A site that mixes exposed tyrosines and a methionine with bare loop backbone and a few charged side chains poses a double problem: a binder must cover nonpolar surface while replacing the hydrogen bonds that the loops made with water. Here that site belonged to a YdhG-like domain-containing protein from Micrococcales, and the binder was a nanobody. All structures and binding changes were computational predictions, none checked by experiment.

Target sequence: MGTAVITYLSTIDGADRAALERVYKIAREIVPEAQEGTSYGMAALIYRGKGLIATVRAKKFLALYPYSGAVVAANLNVLANFETTTGSIHYSAEHQLPDIALQSIVTARRAEIDAKTR

Starting nanobody: EVQLVESGGGVVQPGGSLRLSCAASGFTLSEYLMYWYRQAAGIERELIASIGIGGFTDYVDSVKGRFTISRDNSENTMYLQMNSLRAEDTGLYYCAKLNEELGFDEDPLRDHVYWGQGTLVTVSS

Folding the sequences together gives this model.
């Protein structure tokens, strides 16, 4: 029943808002039972009580957080054209992650959450 | 250069209140993910409160309703208002900032932050 993601996105305009919205749209297609909430001080999609993903506007880029360095590491092949850190992926409205990369990251994080909550 | 300086710790009776401060320099505090941790003797640092981009806050269950994280952007300072303090709240309290070069990894988040030096809170009768 949360509104944290839509509330956060309402503070952002233009191409950046559209880019962030796209990430959440694709994530909901993969995990339709995910709900809006907060996790570690970010508006996020929540799945089985854990942060599934969050994406936010930073000063110099947009950032995708799958809450897991292992998820980023497992997906480096689909992230070759994007700057990554151990636990984050950087993108922009002008250079967005392709559908296949977003689908792979969200699927891997969902699987990670499922394995930890059995 | 990221610097975090905690202050406001002290000795207080159960049921009392304290306000901790975290003065930040080297960055604009409101643009980053910020945290309060605490460490009781003999255990690992525990994340207790978060405030992030957009001003969203999160708390662990043991402090919900008693502690409030906030920030003052004009002073570049984060706060933790602690009310209804209990003996179990005794410990070192650390301000922390997410290290964006390392990114976010919840397992364990404590390896992905910059730390302050800590401020001691003692709750004793």
């Amino acid at each position: 029943m949360g509104t944290a993601v839509i509330t956060y996105l309402s503070t952002i305009d233009g191409a950046d808002r559209a880019a962030l919205e796209r990430v959440y749209k694709i994530a909901r297609e993969i995990v339709p039972e995910a709900q809006e909430g907060t996790s570690y001080g970010m508006a996020a999609l929540i799945y089985r009580g854990k942060g599934l993903i969050a994406t936010v506007r930073a000063k110099k880029f947009l950032a995708l957080y799958p809450y897991s360095g292992a998820v980023v590491a497992a997906n480096l092949n689909v992230l070759a054209n994007f700057e990554t850190t151990t636990g984050s992926i950087h993108y922009s409205a002008e250079h967005q992650l392709p559908d296949i990369a977003l689908q792979s990251i969200v699927t891997a994080r969902r699987a990670e959450i499922d394995a930890k909550t059995r | 250069e990221v610097q975090l300086v905690e202050s406001g710790g002290g000795v207080v009776q159960p049921g009392g209140s304290l306000r901790l401060s975290c003065a930040a320099s080297g960055f604009t505090l409101s643009e980053y993910l910020m945290y309060w941790y605490r460490q009781a003797a003999g255990i690992e640092r525990e994340l207790i409160a978060s405030i992030g981009i957009g001003g969203f806050t999160d708390y662990v269950d043991s402090v919900k309703g008693r502690f409030t994280i906030s920030r003052d952007n004009s002073e570049n300072t984060m706060y933790l208002q602690m009310n209804s303090l209990r003996a179990e709240d005794t410990g070192l309290y650390y301000c922390a900032k997410l290290n964006e070069e390392l990114g976010f990894d919840e397992d364990p988040l404590r390896d992905h932050v910059y730390w302050g030096q800590g401020t001691l809170v003692t709750v004793s009768s």

Numbering is sequential along each chain, not by an antibody scheme, and residues are the binder's unless marked as the target's. At the start, Y35, L47, S50 and the CDR3 loop surrounded target Y40, while CDR2 lay along target T38 to A43.

In round 1, Y35→F + I53→Q + T57→P ranked better and became the current lead. F35 held target Y40 more loosely than tyrosine had, and polar Q53 only grazed target Y8 and V56, where isoleucine had packed. Position 57 remained marginal. Elsewhere, E106 gained a hydrogen bond to target Y40 and D105 settled against target G69, so any benefit may have been indirect.

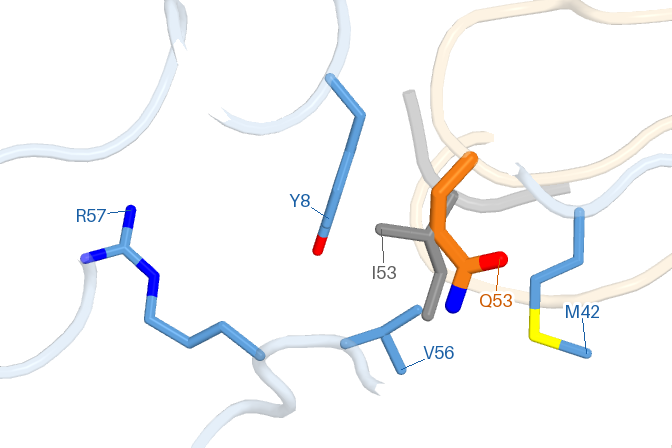
I53→Q beside target Y8, M42 and V56, with the old side chain gray, the new one orange and target residues blue. Here and below, any dashes link polar atoms that lie close in one sampled model; a bond that most other predictions lack is treated as absent in the text.

Round 2, L98→V + F104→Q, ranked far worse. L98 had only brushed target Y65, but F104 had rested among target Y40, M42, Y65 and Y67. The variant could not be placed reliably, plausibly because a polar amide suited that largely aromatic patch poorly.

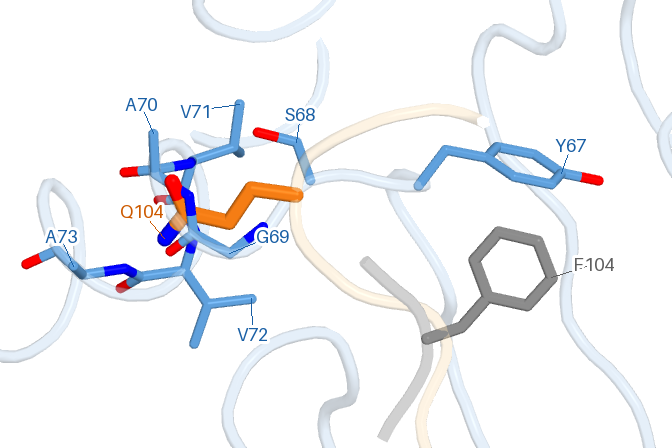
F104→Q, overlaid on the earlier pose, near target Y67, S68 and G69.

L33→I + Q53→V + H112→Y, in round 3, also ranked far worse. I33 reached target Y40 as well as M42, V53 met target V56 and A58, and Y112 lost histidine's light touch on target T86. Meanwhile D58 let go of target S39 and F56 of target T7, losses that may have outweighed the new nonpolar contacts.

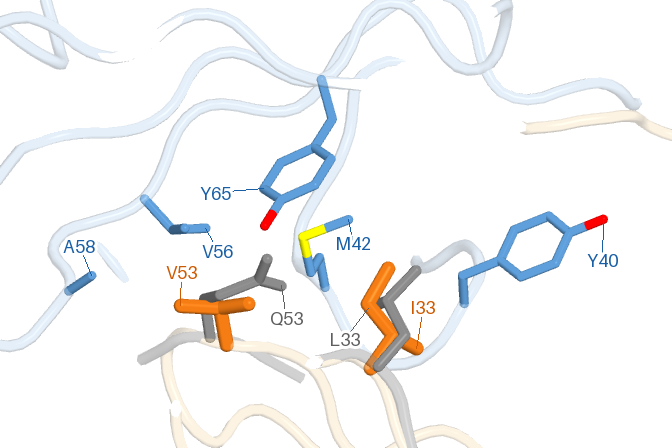
Q53→V and L33→I near target Y40, M42, V56 and A58, with the old binder overlaid on the new pose.

Round 4 tried D58→S + F104→V + H112→Q and ranked far worse, with no dependable model of the complex. D58 had hydrogen-bonded to target T38 and the backbone of target S39, Y40 and G41. A carboxylate can accept bonds from several backbone amides at once, which serine probably could not match. Valine may also have been too short for the target's tyrosine patch.

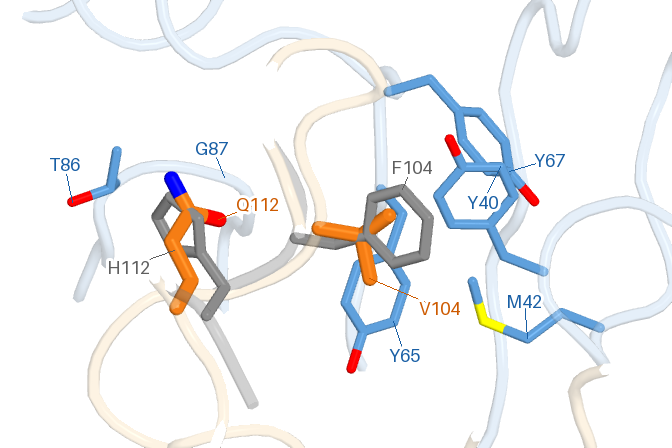
F104→V and H112→Q with target Y40, Y65, Y67 and T86.

With L33→I + E101→M, round 5 ranked far worse. Locally little changed: I33 still lay against target M42, and M101 still skimmed target T85. Polar contacts appeared elsewhere, including a salt bridge from E31 to target K59, but D58 lost its bonds to target S39 and G41. Both variants carrying I33 thus had a disturbed D58, hinting that branching near the backbone fitted badly at 33.

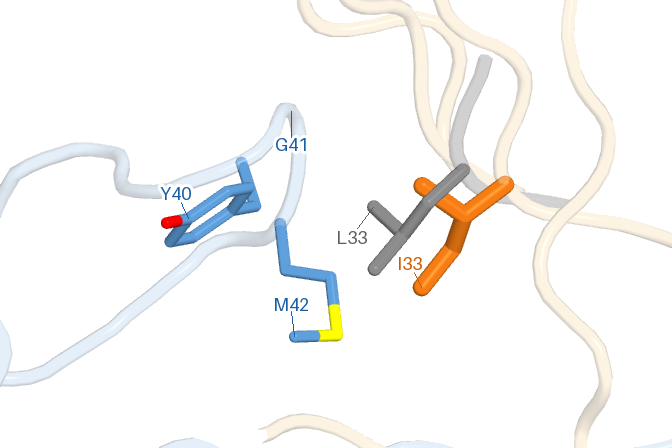
L33→I beside target Y40, G41 and M42.

Round 6, D58→R + L102→Y, ranked far worse and gave no trustworthy structure. Arginine put a long, positive side chain where a short acid had accepted hydrogen bonds, a likely mismatch. L102 had bonded to target T86 through its backbone, so tyrosine's effect was harder to judge.

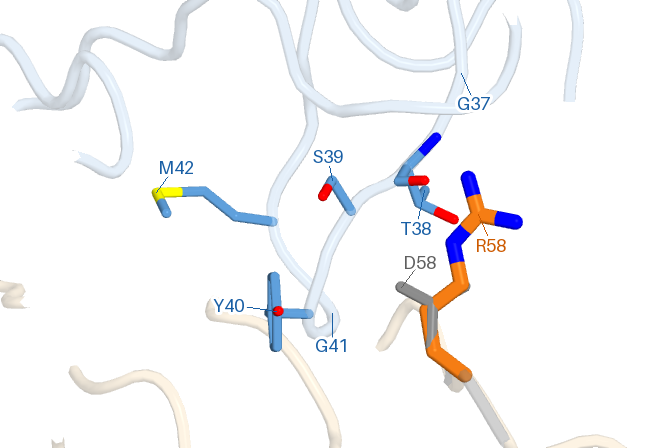
D58→R, overlaid on the earlier pose, near target T38, S39, Y40 and G41.

The reversions F35→Y + Q53→I ranked far worse in round 7. Y35 lost phenylalanine's light contact with target Y40, and I53 sat only loosely near target V56. F56 withdrew from target A4 and T7, and D58 lost its bond to target T38. Only P57 distinguished this variant from the start, suggesting that proline changed how the original residues fitted.

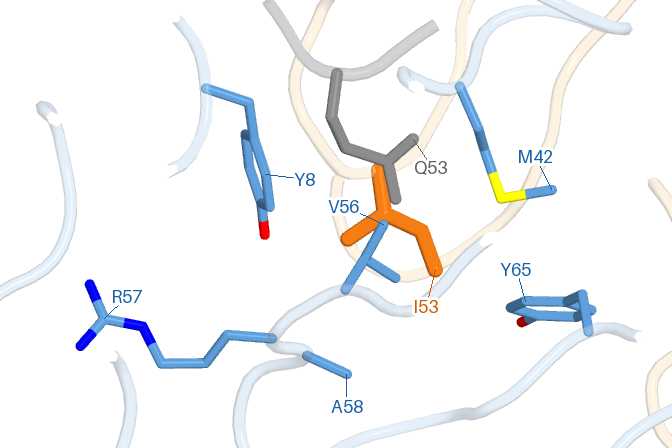
Q53→I with target Y8, V56, R57 and Y65.

Round 8 combined F56→I + D105→N + H112→T and ranked far worse. F56 had spanned target A4, T7, T38 and A43, a surface that isoleucine was perhaps too small to cover. D105 had bonded to the backbone of target G69. With the variant's placement uncertain, the causes could not be separated.

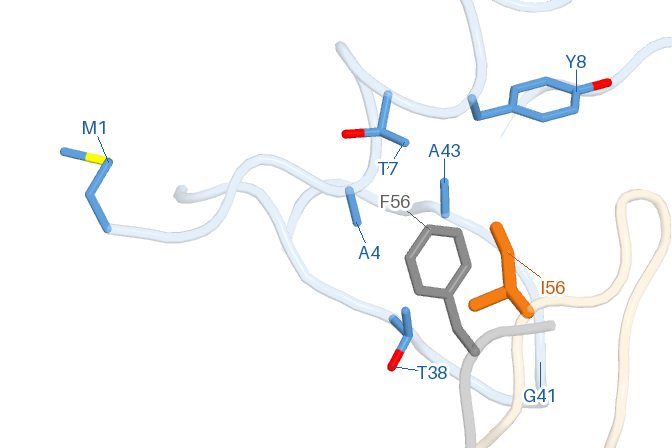
F56→I among target A4, T7, T38 and A43.

In round 9, G52→H + D58→Q ranked far worse, again without a settled binding geometry. G52 had formed a main-chain hydrogen bond with target G41, a close approach that probably left no room for a ring. Glutamine at 58 also removed the charge and lengthened the side chain facing that target loop.

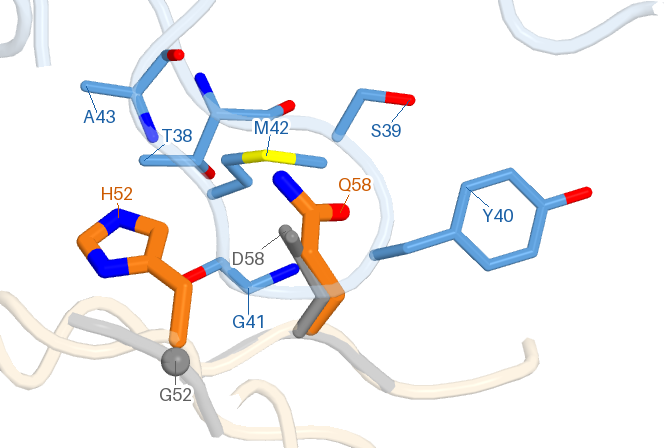
D58→Q and G52→H, overlaid on the earlier pose, along target T38 to A43.

F56→L + L109→M left round 10 ranking far worse. M109 kept leucine's contact with target Y40, but L56 held only target T38 and A43, giving up target A4 and T7. D58 and E106 also lost hydrogen bonds. As in round 8, an aliphatic side chain seemed a poor substitute for the broad ring.

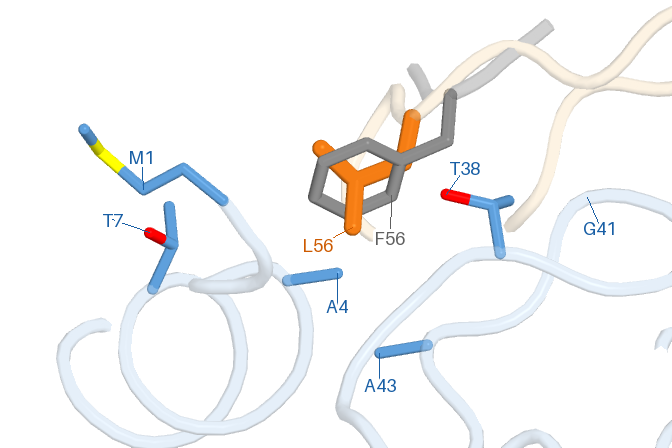
F56→L with target A4, T7, T38 and A43.

Round 11, P57→T + F104→L, ranked better and became the current lead. L104 gave up target M42 but stayed against target Y40, Y65 and Y67, and both L104 and L102 gained backbone bonds to target G87. E31 paired with target K59, while T57 remained peripheral. Leucine may have let CDR3 sit closer while keeping the tyrosines covered, although removing proline could also have helped.

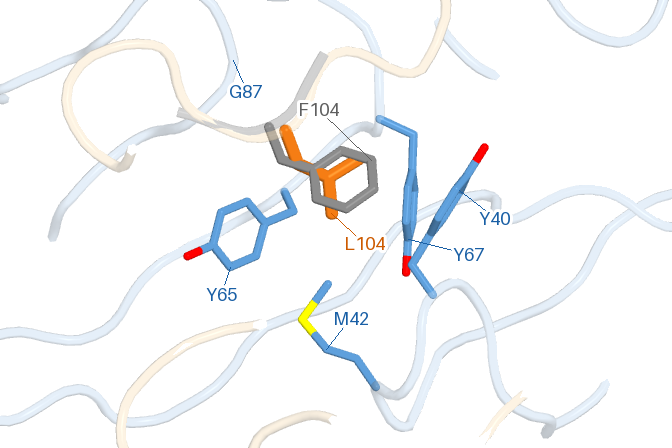
F104→L among target Y40, M42, Y65, Y67 and G87.

Q53→I + P108→N ranked better in round 12, and both substitutions were carried forward. Where glutamine had made only glancing contacts, I53 nestled against target Y8 and V56, suitable partners for a hydrocarbon side chain, and F56 gained target M42. Position 108 had no lasting contact before or after, though it might have altered the loop's shape. The contrast with round 7 suggested that isoleucine's fit depended on the surrounding sequence.

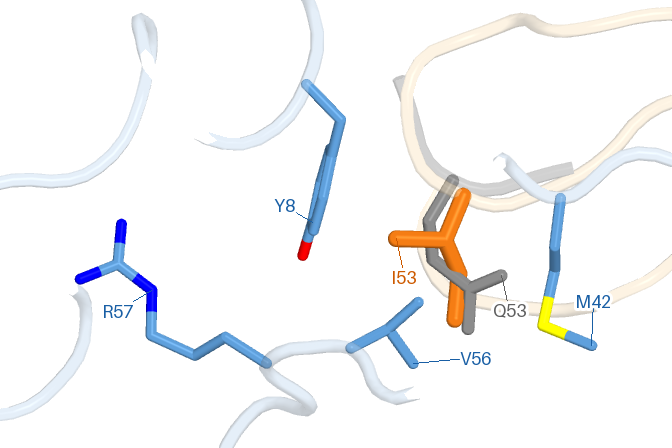
Q53→I beside target Y8, M42, V56 and R57.

Round 13 brought E101→P + D105→S and ranked far worse than the current lead. S105 kept the hydrogen bond to target G69, and position 101 stayed at the fringe. However, L102, L104 and E106 lost bonds to target T85, G87 and Y40, respectively. Proline restricts the backbone and may have pulled CDR3 out of alignment.

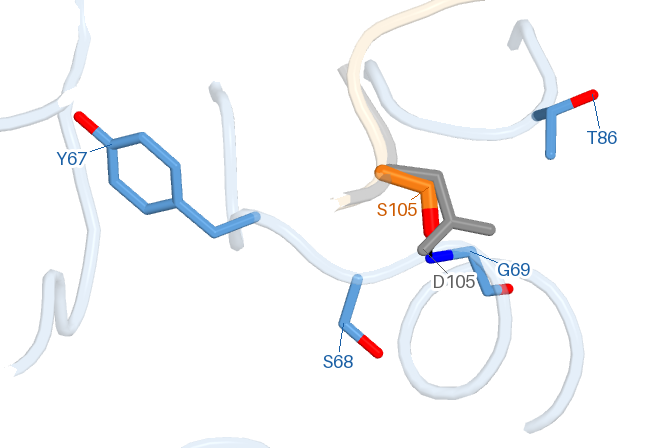
D105→S near target Y67, S68 and G69.

For S50→V + G52→L, round 14, the ranking was far worse, and no reliable complex emerged. S50 had lain against target Y40 and G52 against the backbone of target G41. Added bulk probably crowded this close approach, consistent with round 9.

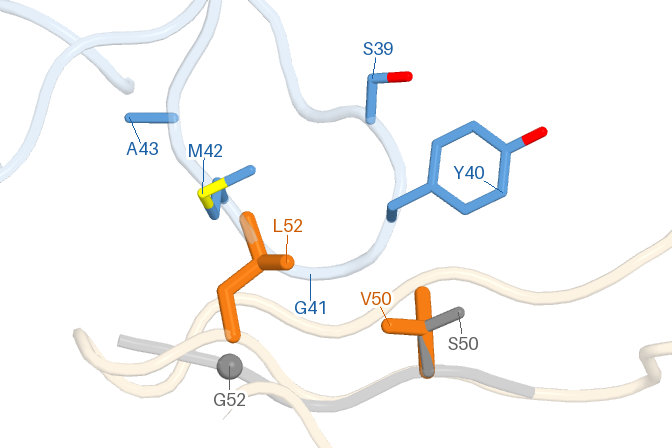
G52→L and S50→V, overlaid on the earlier pose, near target Y40, G41 and M42.

Round 15, F35→Y + G54→T + L104→F, ranked far worse. Unlike glycine, T54 contacted target Y8 and V56, but I53 lost them. Y35 loosened on target Y40, while F104 left target Y65 and traded the backbone bond to target G87 for one to target G69. The larger side chains apparently rearranged the interface rather than extending it.

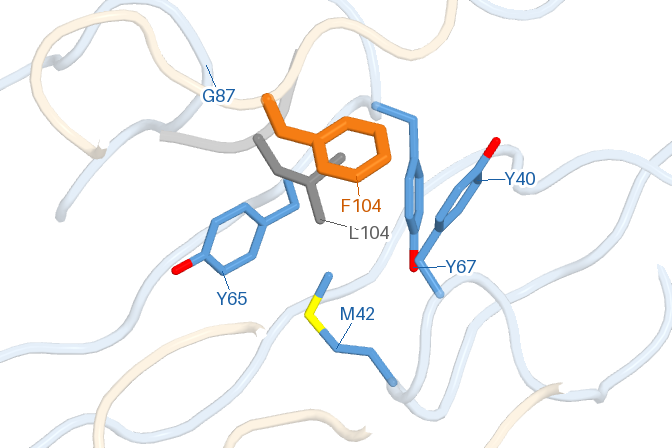
L104→F with target Y40, Y65, Y67 and G87.

In round 16, L102→S + L104→Y ranked far worse. S102 lost leucine's backbone bonds to target T85, T86 and G87, Y104 lost target Y65 and G87, and D105 loosened on target S68 and G69. Main-chain bonds need no particular side chain in principle, but these side chains probably positioned the loop that made them.

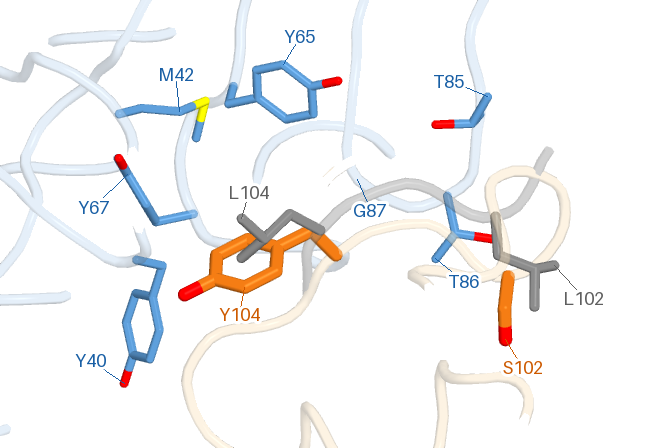
L104→Y and L102→S near target Y40, Y65, Y67, T85, T86 and G87.

The best design overall came from round 12. It differed from the start by Y35→F + F104→L + P108→N, ranked far better, and had a confidently predicted interface.

Final sequence: EVQLVESGGGVVQPGGSLRLSCAASGFTLSEYLMFWYRQAAGIERELIASIGIGGFTDYVDSVKGRFTISRDNSENTMYLQMNSLRAEDTGLYYCAKLNEELGLDEDNLRDHVYWGQGTLVTVSS

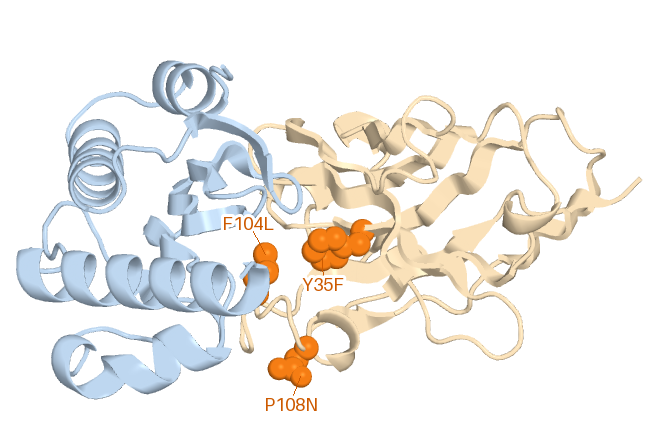
The final complex, with the target pale blue, the binder pale orange and side chains that differ from the start as orange spheres.

The predictions favored a binder that enclosed target Y40 with F35, L47, S50, L104, E106 and L109 while hydrogen-bonding to the nearby loops. In CDR2, that meant glycine at 52, a nonpolar side chain at 53, a broad ring at 56 and a short carboxylate at 58. In CDR3, it meant leucines at 102 and 104 along target T85 to G87, D105 at target G69, and acids at 106 and 107 facing target R109 and K116. The predictions disfavored isoleucine in place of L33 beside target M42, bulk at 50, 52 or 54, replacing F56 or D58, proline at 101, and polar or very short side chains at 104. Because substitutions always came in groups, each of these preferences remained an inference.